# Mutating an antibody Fv against a Phenylobacterium DUF2188 protein

The target was the DUF2188 domain-containing protein from Phenylobacterium: MRTIEIVPAEGGWMVRSDAVENDLFFKSGASAESAAIRLAQGLADAGEHSDVQIYLRDGSLARRFTVPSIKRLEDVMALEMA

The starting Fv, with heavy (HC) and light (LC) chains each numbered sequentially, was: VH: EVQLQQSGPELVQPGASVKISCKTSGYNVNDFKMHWVKQSHGKSLEWIGGINFYNGKTSYKQSFKDKATLTVDKSSSTAYMELNSLTSEDSAVYYCATLQLLYWGQGTLVTVSA VL: DILLTQSPAILSVSPGERVSFSCRASQSVLNSLHWFQQRINGSPRLLIEYVSTPASGIPSRFSGSGSGTDFTLTINSVESEDIADYYCQQSMERLLTFGSGTKLEIK

The two are predicted to dock like this:
């Protein structure tokens, strides 16, 4: 399970994750949302689940959800066809 | 707490325009993408478009590109959708929604009189 | 556009029964499939996201499953408050689409 956080930062928003070496800075939360979802989808395609958390400017948690792995579904489908 | 408050119902004539508001509280309208959704009576939900308010980038379903215009007023923390050249096909409830469609406004009924 | 077809249009069940809602996509949406509830005169409410993840505050009786093009929402023991319309929605593409909907009725 990987983690992906969207957190407020001075002048913008930060995407933080244990799947990337460096925090990613965005001027808008909408861009941070898109980037976090793209990262989660890429991790899902690589067989990893992600826990995504979105924080508001006041530090409160507004959103939390899991993006499940895709590769497990492909493996199940391949077994059914065999 | 995140809340979206929409403007009240509209009764309009064919060919007119209407501008629906969606006021945000608990966060600033600029912070996250705003989506707009149409629901005709007894029918399914139809995504109209979305706006990233920081850079003004919009995405529209093709059928709404010439119908809807999405804008924002950061100072009042309010998103707007304008519908032009109204016909009876535009009579519906219209919703705003944000944070990956988690938070929704209460809906705005638009009725285009024949 | 990705078409989401829900079947049946109406489900009628007794309280306490298990019920399943079907959603079929016209092309693969991978795991980007979500479920909404809409009670009469209410706004849509997010129930399940990314196939199987319940949204915050959603009762444990709701679950989701499926992959690719075929998806199922399940209520393992229907309650009277579950009377509503149910919609699937995809976010595989920037152009979001909703399913045709299934109305749940309680006998």
């Amino acid at each position: 399970m990987r983690t992906i956080e969207i957190v407020p930062a001075e002048g913008g928003w930060m995407v933080r994750s244990d799947a990337v070496e460096n925090d990613l800075f965005f001027k808008s939360g909408a861009s941070a949302e898109s980037a976090a979802i793209r990262l989660a989808q890429g991790l899902a395609d690589a067989g990893e689940h992600s826990d995504v958390q979105i924080y508001l400017r006041d530090g409160s948690l507004a959103r939390r959800f899991t993006v499940p792995s895709i590769k497990r579904l492909e493996d199940v489908m391949a077994l059914e066809m065999a | 707490e995140v809340q979206l408050q929409q403007s009240g119902p509209e009764l309009v004539q064919p060919g007119a325009s209407v501008k629906i508001s969606c006021k945000t509280s608990g966060y600033n309208v600029n912070d996250f993408k705003m989506h707009w959704v149409k629901q005709s009576h007894g029918k399914s939900l139809e995504w109209i478009g979305g706006i990233n308010f920081y850079n003004g980038k919009t995405s529209y379903k093709q059928s709404f590109k010439d119908k809807a215009t999405l804008t924002v007023d950061k100072s009042s923390s309010t998103a707007y959708m304008e519908l032009n050249s109204l016909t009876s096909e535009d009579s519906a409830v219209y919703y705003c929604a944000t944070l990956q469609l988690l938070y929704w406004g209460q809906g705005t009924l638009v009725t285009v009189s024949a | 556009d990705i078409l989401l077809t829900q079947s049946p249009a109406i489900l009628s069940v007794s309280p306490g029964e298990r019920v399943s809602f079907s959603c079929r996509a016209s092309q693969s949406v991978l795991n980007s499939l979500h479920w909404f509830q809409q009670r009469i005169n209410g706004s849509p409410r997010l129930l399940i996201e990314y196939v199987s993840t319940p949204a915050s505050g959603i009762p444990s009786r709701f679950s989701g499953s499926g992959s690719g093009t075929d998806f199922t929402l399940t209520i393992n023991s229907v309650e009277s408050e579950d009377i509503a319309d149910y919609y699937c929605q995809q976010s595989m593409e920037r152009l979001l689409t909703f399913g045709s909907g299934t109305k749940l009725e309680i006998k």

Every structure and every effect on binding described here came from computation, and none was measured.

## Round 1: HC G26→L

HC G26, in CDR-H1, only grazed target L56. With leucine in its place, the Fv ranked far worse than the starting design, which served as the reference. The variant could not be placed reliably on the target, so there were no new contacts to interpret. Glycine may have allowed a backbone shape or a close approach that a side chain hindered.

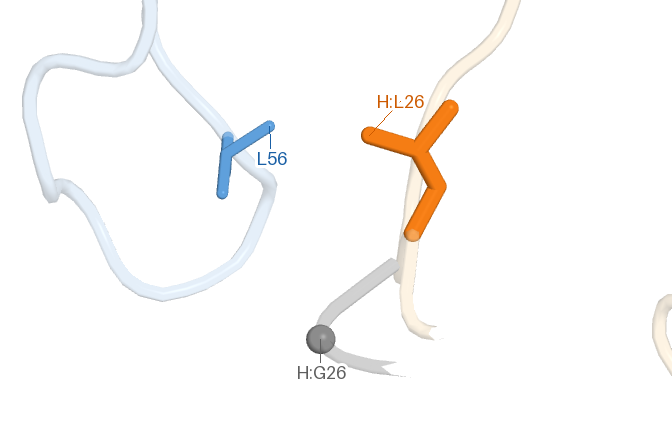
HC G26→L near target L56, overlaid on the reference pose, with the old residue gray, the new one orange and the target blue. Here and below, any dashes link polar atoms that lie close in one sampled model; a bond that most other predictions lack is treated as absent in the text.

## Round 2: HC F32→Y

This mutation added a hydroxyl to a CDR-H1 ring nestled among target W13, G29, E33 and I54. The variant was predicted to bind far more weakly and was dropped. No dependable binding geometry emerged. The ring's surroundings were largely nonpolar, and the hydroxyl probably lacked either the room or the hydrogen-bond partner it needed to be buried there.

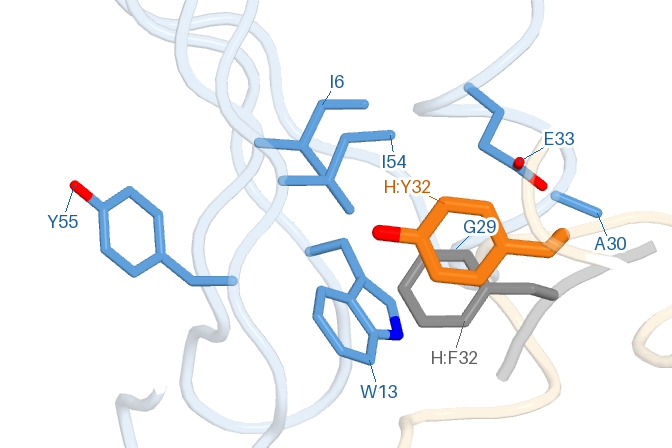
HC F32→Y overlaid on the reference pose, among target residues including W13, G29, E33 and I54.

## Round 3: HC G26→T

Threonine was tried next at the glycine that brushed target L56. It was computed to be strongly unfavorable, and glycine stayed. The orientation of the Fv was again uncertain. Since a smaller, polar side chain fared as poorly as leucine, the loop may have depended on glycine's compactness or backbone freedom.

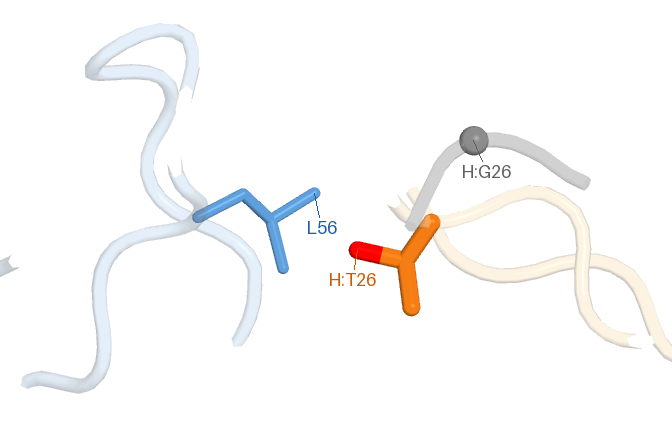
HC G26→T beside target L56, superimposed on the reference pose.

## Round 4: HC L102→F

HC L102, in CDR-H3, rested against target R63. Exchanging it for phenylalanine gave a design that ranked far worse and was discarded, with no convincing arrangement of the complex. Aromatic rings often stack well on arginine, but this position probably had too little space for a larger, rigid side chain.

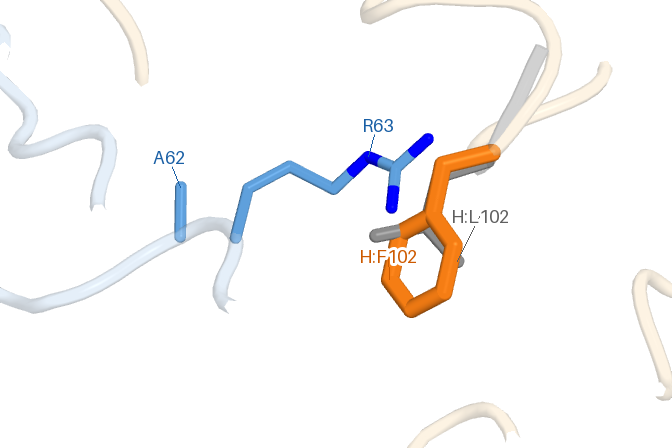
HC L102→F with target A62 and R63, overlaid on the reference pose.

## Round 5: HC Y54→F

Here the hydroxyl was removed from a CDR-H2 tyrosine lying against target loop residues K27 and S28. The variant ranked about level with the reference, which kept its tyrosine. Phenylalanine touched the same residues, suggesting that the ring supplied the contact and the hydroxyl added little.

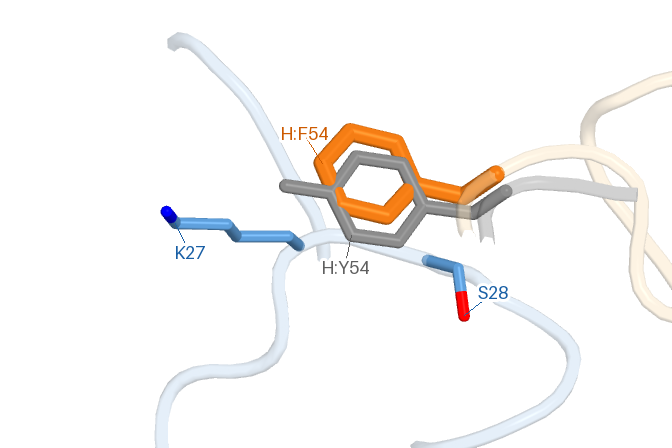
HC Y54→F beside target K27 and S28.

## Round 6: HC D31→F

In CDR-H1, HC D31 leaned on target W13, while its backbone hydrogen-bonded to the backbone of target G29 and A30. Phenylalanine here was computed to be highly unfavorable and was not kept. The model found no trustworthy fit. A bulky ring may have prevented the close approach that those main-chain bonds required.

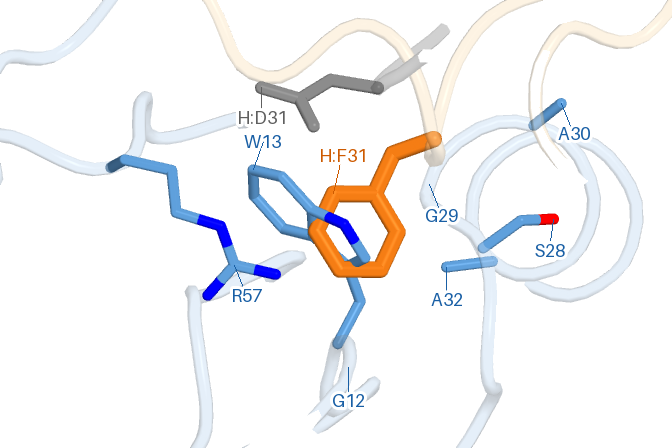
HC D31→F superimposed on the reference pose, near target residues including W13, S28, G29 and A30.

## Round 7: HC K33→Y

HC K33, also in CDR-H1, made only glancing contact with A30 and E33 on a target helix. With tyrosine there, the Fv was predicted to bind more tightly and became the new reference.

HC Y33 settled against target A30 and used its backbone to hydrogen-bond with target E33. Nearby, HC N28 gained contact with target R57, HC D31 formed a hydrogen bond to target W13, and HC F32 reached target L56. A flat ring probably covered the small alanine better than a flexible lysine had, helping to seat the whole loop.

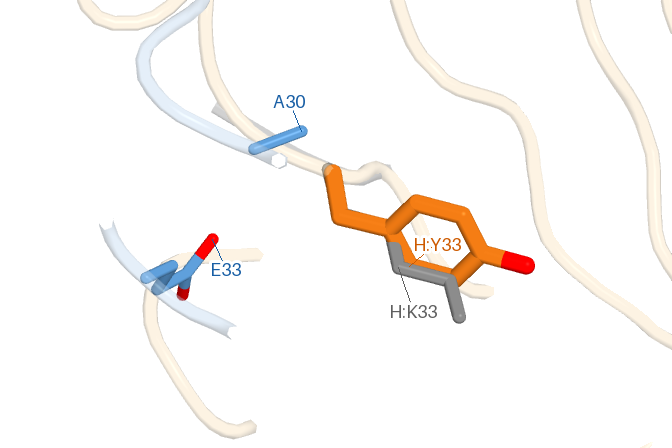
HC K33→Y with target A30 and E33.

## Round 8: HC L99→I

HC L99, in CDR-H3, touched target I54 and made a backbone hydrogen bond to target R63. Its isomer isoleucine ranked worse, so leucine stayed.

HC I99 preserved both interactions and also packed against target R63. However, HC N28 left target R57, and HC Q100 lost its packing and backbone hydrogen bond with target E33. Moving the branch closer to the main chain apparently disturbed the fit elsewhere, outweighing the local gain.

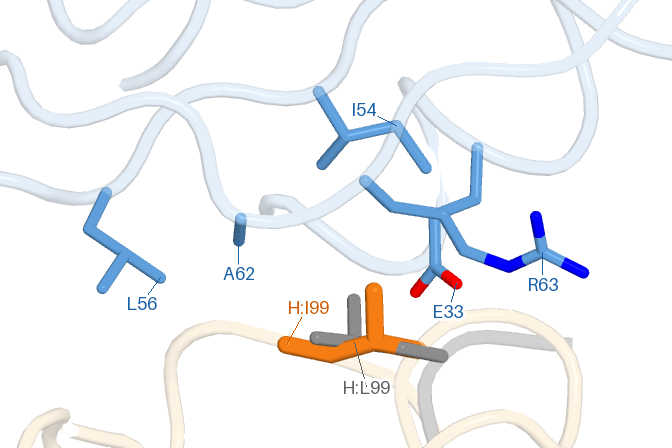
HC L99→I among target E33, I54, L56, A62 and R63.

## Round 9: LC E49→M

Although a framework residue, LC E49 formed a salt bridge with target R63 and lay against target F65. The methionine variant was predicted to bind much more weakly and was set aside. Its placement on the target was unreliable. Methionine could in principle pack against phenylalanine, but it offered arginine no countercharge, making the missing salt bridge the likely cause.

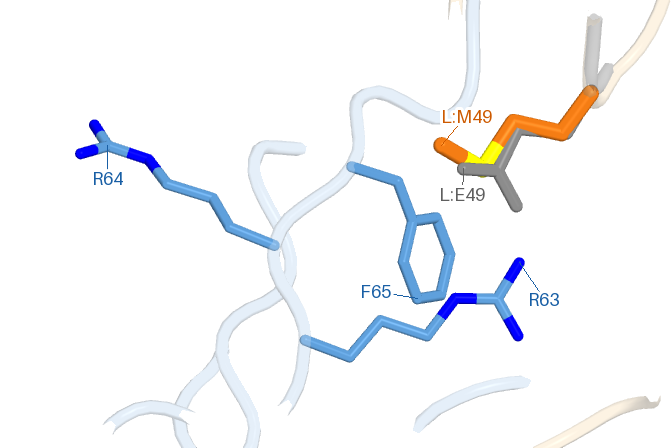
LC E49→M with target R63, R64 and F65.

## Round 10: HC L99→M

Methionine replaced the CDR-H3 leucine that contacted target I54 and bonded through its backbone to target R63. The mutation was computed to be unfavorable and was not carried forward.

HC M99 kept that bond but packed against target A62 instead of I54. HC Q100 lost its backbone hydrogen bonds to target E33 and R63, and HC N28 again parted from target R57. Hydrophobicity alone seemed insufficient, as leucine's shape probably helped position its neighbors.

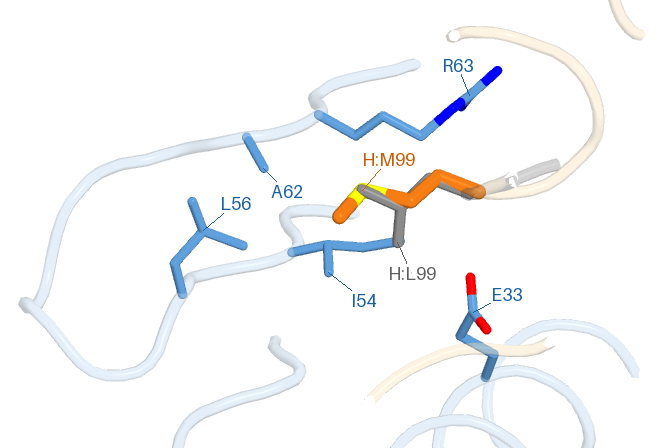
HC L99→M surrounded by target E33, I54, L56, A62 and R63.

## Round 11: HC L102→D

Aspartate took the place of the leucine lying against target R63. This design ranked far below the reference and was dropped. No reliable complex was obtained, so nothing supported a new salt bridge. Possibly the carboxylate would have had to shed water without reaching a good pairing geometry with the arginine, which already had LC E49 as a partner.

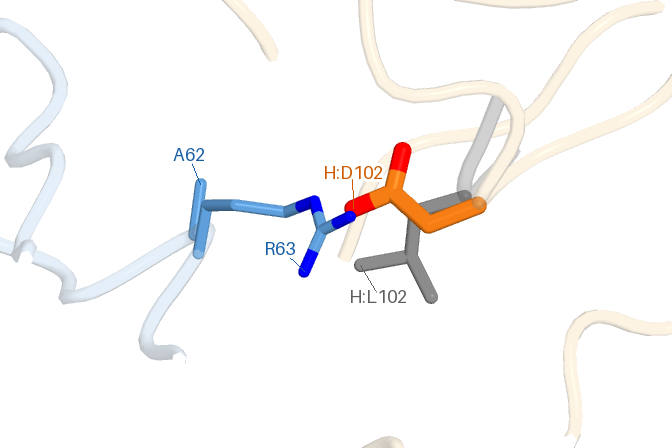
HC L102→D near target A62 and R63, superimposed on the reference pose.

## Round 12: HC D31→Y

By now HC D31 hydrogen-bonded to target W13, touched W13 and S28, and retained its main-chain bonds to target G29 and A30. With tyrosine substituted, predicted binding was far weaker, and aspartate stayed. The binding mode was left unresolved. As with phenylalanine, a large ring seemed a poor replacement for a short polar group in this close-fitting spot.

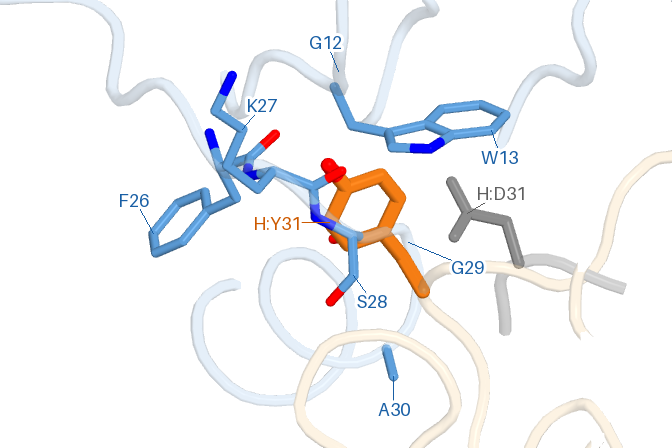
HC D31→Y overlaid on the reference pose, with target residues including W13, S28, G29 and A30.

## Round 13: HC D31→P

The same aspartate, with its contacts to target W13 and S28 through A30, was changed to proline. The result was computed to be strongly unfavorable, leaving the reference unchanged.

HC P31 only skimmed target G29 and A30, without the main-chain bonds, and HC F32 lost target L56. HC V2 picked up that leucine, and HC N30 hydrogen-bonded to target W13 and the K27 backbone, but these gains evidently did not compensate. Proline restricts the backbone and lacks an amide hydrogen, so it probably disrupted the same close fit that the aromatic rings had.

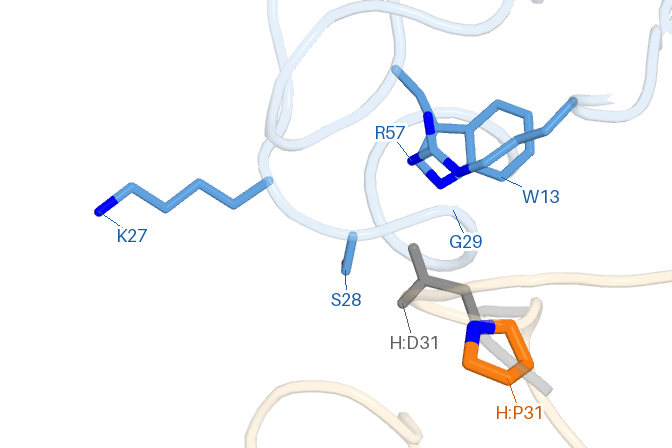
HC D31→P with target W13, K27, S28, G29 and R57.

## Round 14: LC S32→H

LC S32, in CDR-L1, hydrogen-bonded to Q41 on a target helix. Histidine left predicted binding essentially unchanged, and serine was retained. The imidazole packed against target Q41 in place of the hydrogen bond, apparently trading one modest interaction for another.

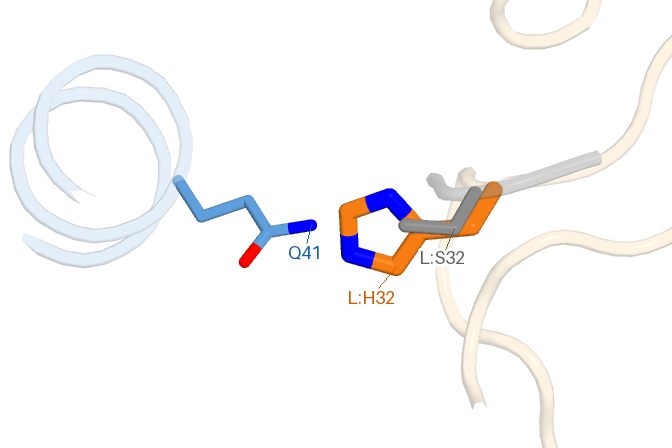
LC S32→H beside target Q41.

## Round 15: HC L102→A

The CDR-H3 leucine against target R63 was trimmed to alanine. This variant ranked better and became the reference, with HC Y33 carried along.

HC A102 still touched target R63, HC L99 now packed there too, and LC T53 gained contact with target F65. In exchange, HC L99 left target I54, while HC Q100 lost its contact with target I37 and its backbone bond to target R63. These mixed changes did not clearly explain the gain. Given the phenylalanine and aspartate results, a small, uncharged side chain may have let the loop settle more comfortably around the arginine.

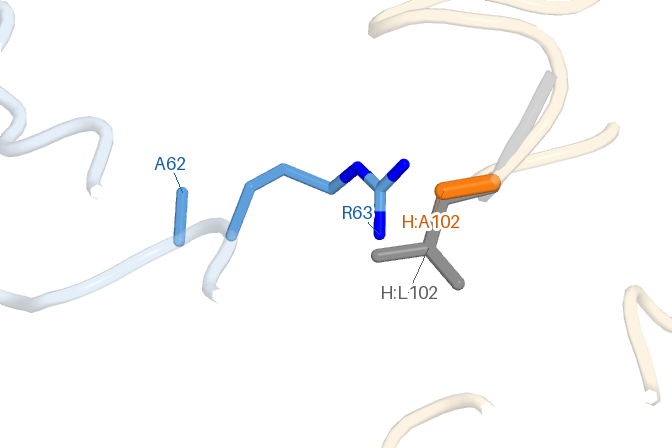
HC L102→A with target A62 and R63.

## Round 16: HC L99→N

In this reference, HC L99 both packed against target R63 and hydrogen-bonded to it through the backbone. With asparagine there, the Fv was predicted to bind far more weakly, and the mutation was rejected. The complex had no well-defined geometry. Asparagine is close to leucine in size but polar, and its penalty exceeded those of isoleucine and methionine, suggesting that the position needed nonpolar character first and a suitable shape second.

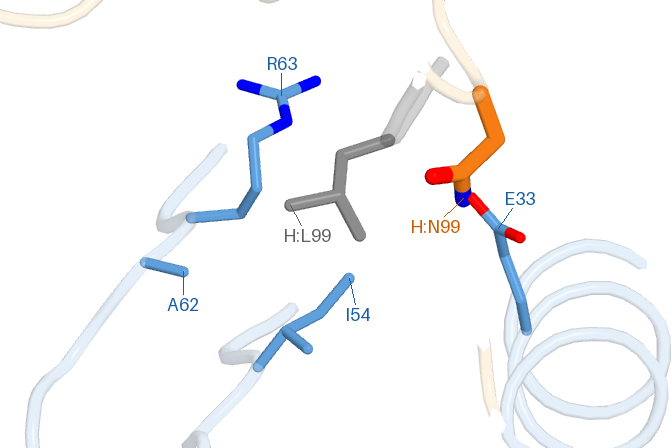
HC L99→N overlaid on the reference pose, with target E33, I54, A62 and R63.

## The final design and what the predictions favored

The best design carried HC K33→Y + HC L102→A, ranked far better than the start and had a confidently predicted interface: VH: EVQLQQSGPELVQPGASVKISCKTSGYNVNDFYMHWVKQSHGKSLEWIGGINFYNGKTSYKQSFKDKATLTVDKSSSTAYMELNSLTSEDSAVYYCATLQLAYWGQGTLVTVSA VL: DILLTQSPAILSVSPGERVSFSCRASQSVLNSLHWFQQRINGSPRLLIEYVSTPASGIPSRFSGSGSGTDFTLTINSVESEDIADYYCQQSMERLLTFGSGTKLEIK

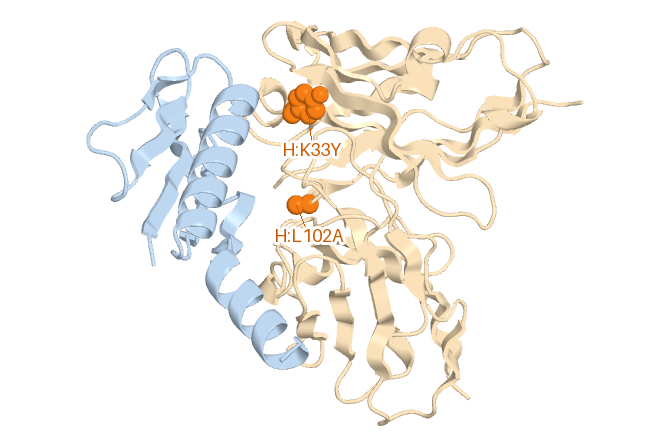
The final complex, with the target pale blue, the binder pale orange and the side chains of HC K33→Y + HC L102→A as orange spheres.

Around target W13 and the helix bearing G29, A30 and E33, the predictions favored a closely seated CDR-H1. That meant a short, polar aspartate at HC 31 with its backbone bonds intact, phenylalanine at HC 32, and tyrosine at HC 33 covering target A30. Glycine was preferred at HC 26 despite its minimal contact.

Around target R63, they favored leucine at HC 99, a small nonpolar residue at HC 102 and a negative charge at LC 49. HC Q100 and HC Y103 added hydrogen bonds to target E33 and the A62 backbone, while LC L30, N31, Y50 and T53 covered the target from F65 to I70, although none of these was tested by mutation. HC 54 tolerated phenylalanine and LC 32 histidine, without gain.

The changes to avoid, on these predictions, were adding a side chain at HC 26, aromatics or proline at HC 31, a hydroxyl on HC F32, altered shape or polarity at HC 99, extra bulk or an acid at HC 102, and loss of the LC E49 salt bridge.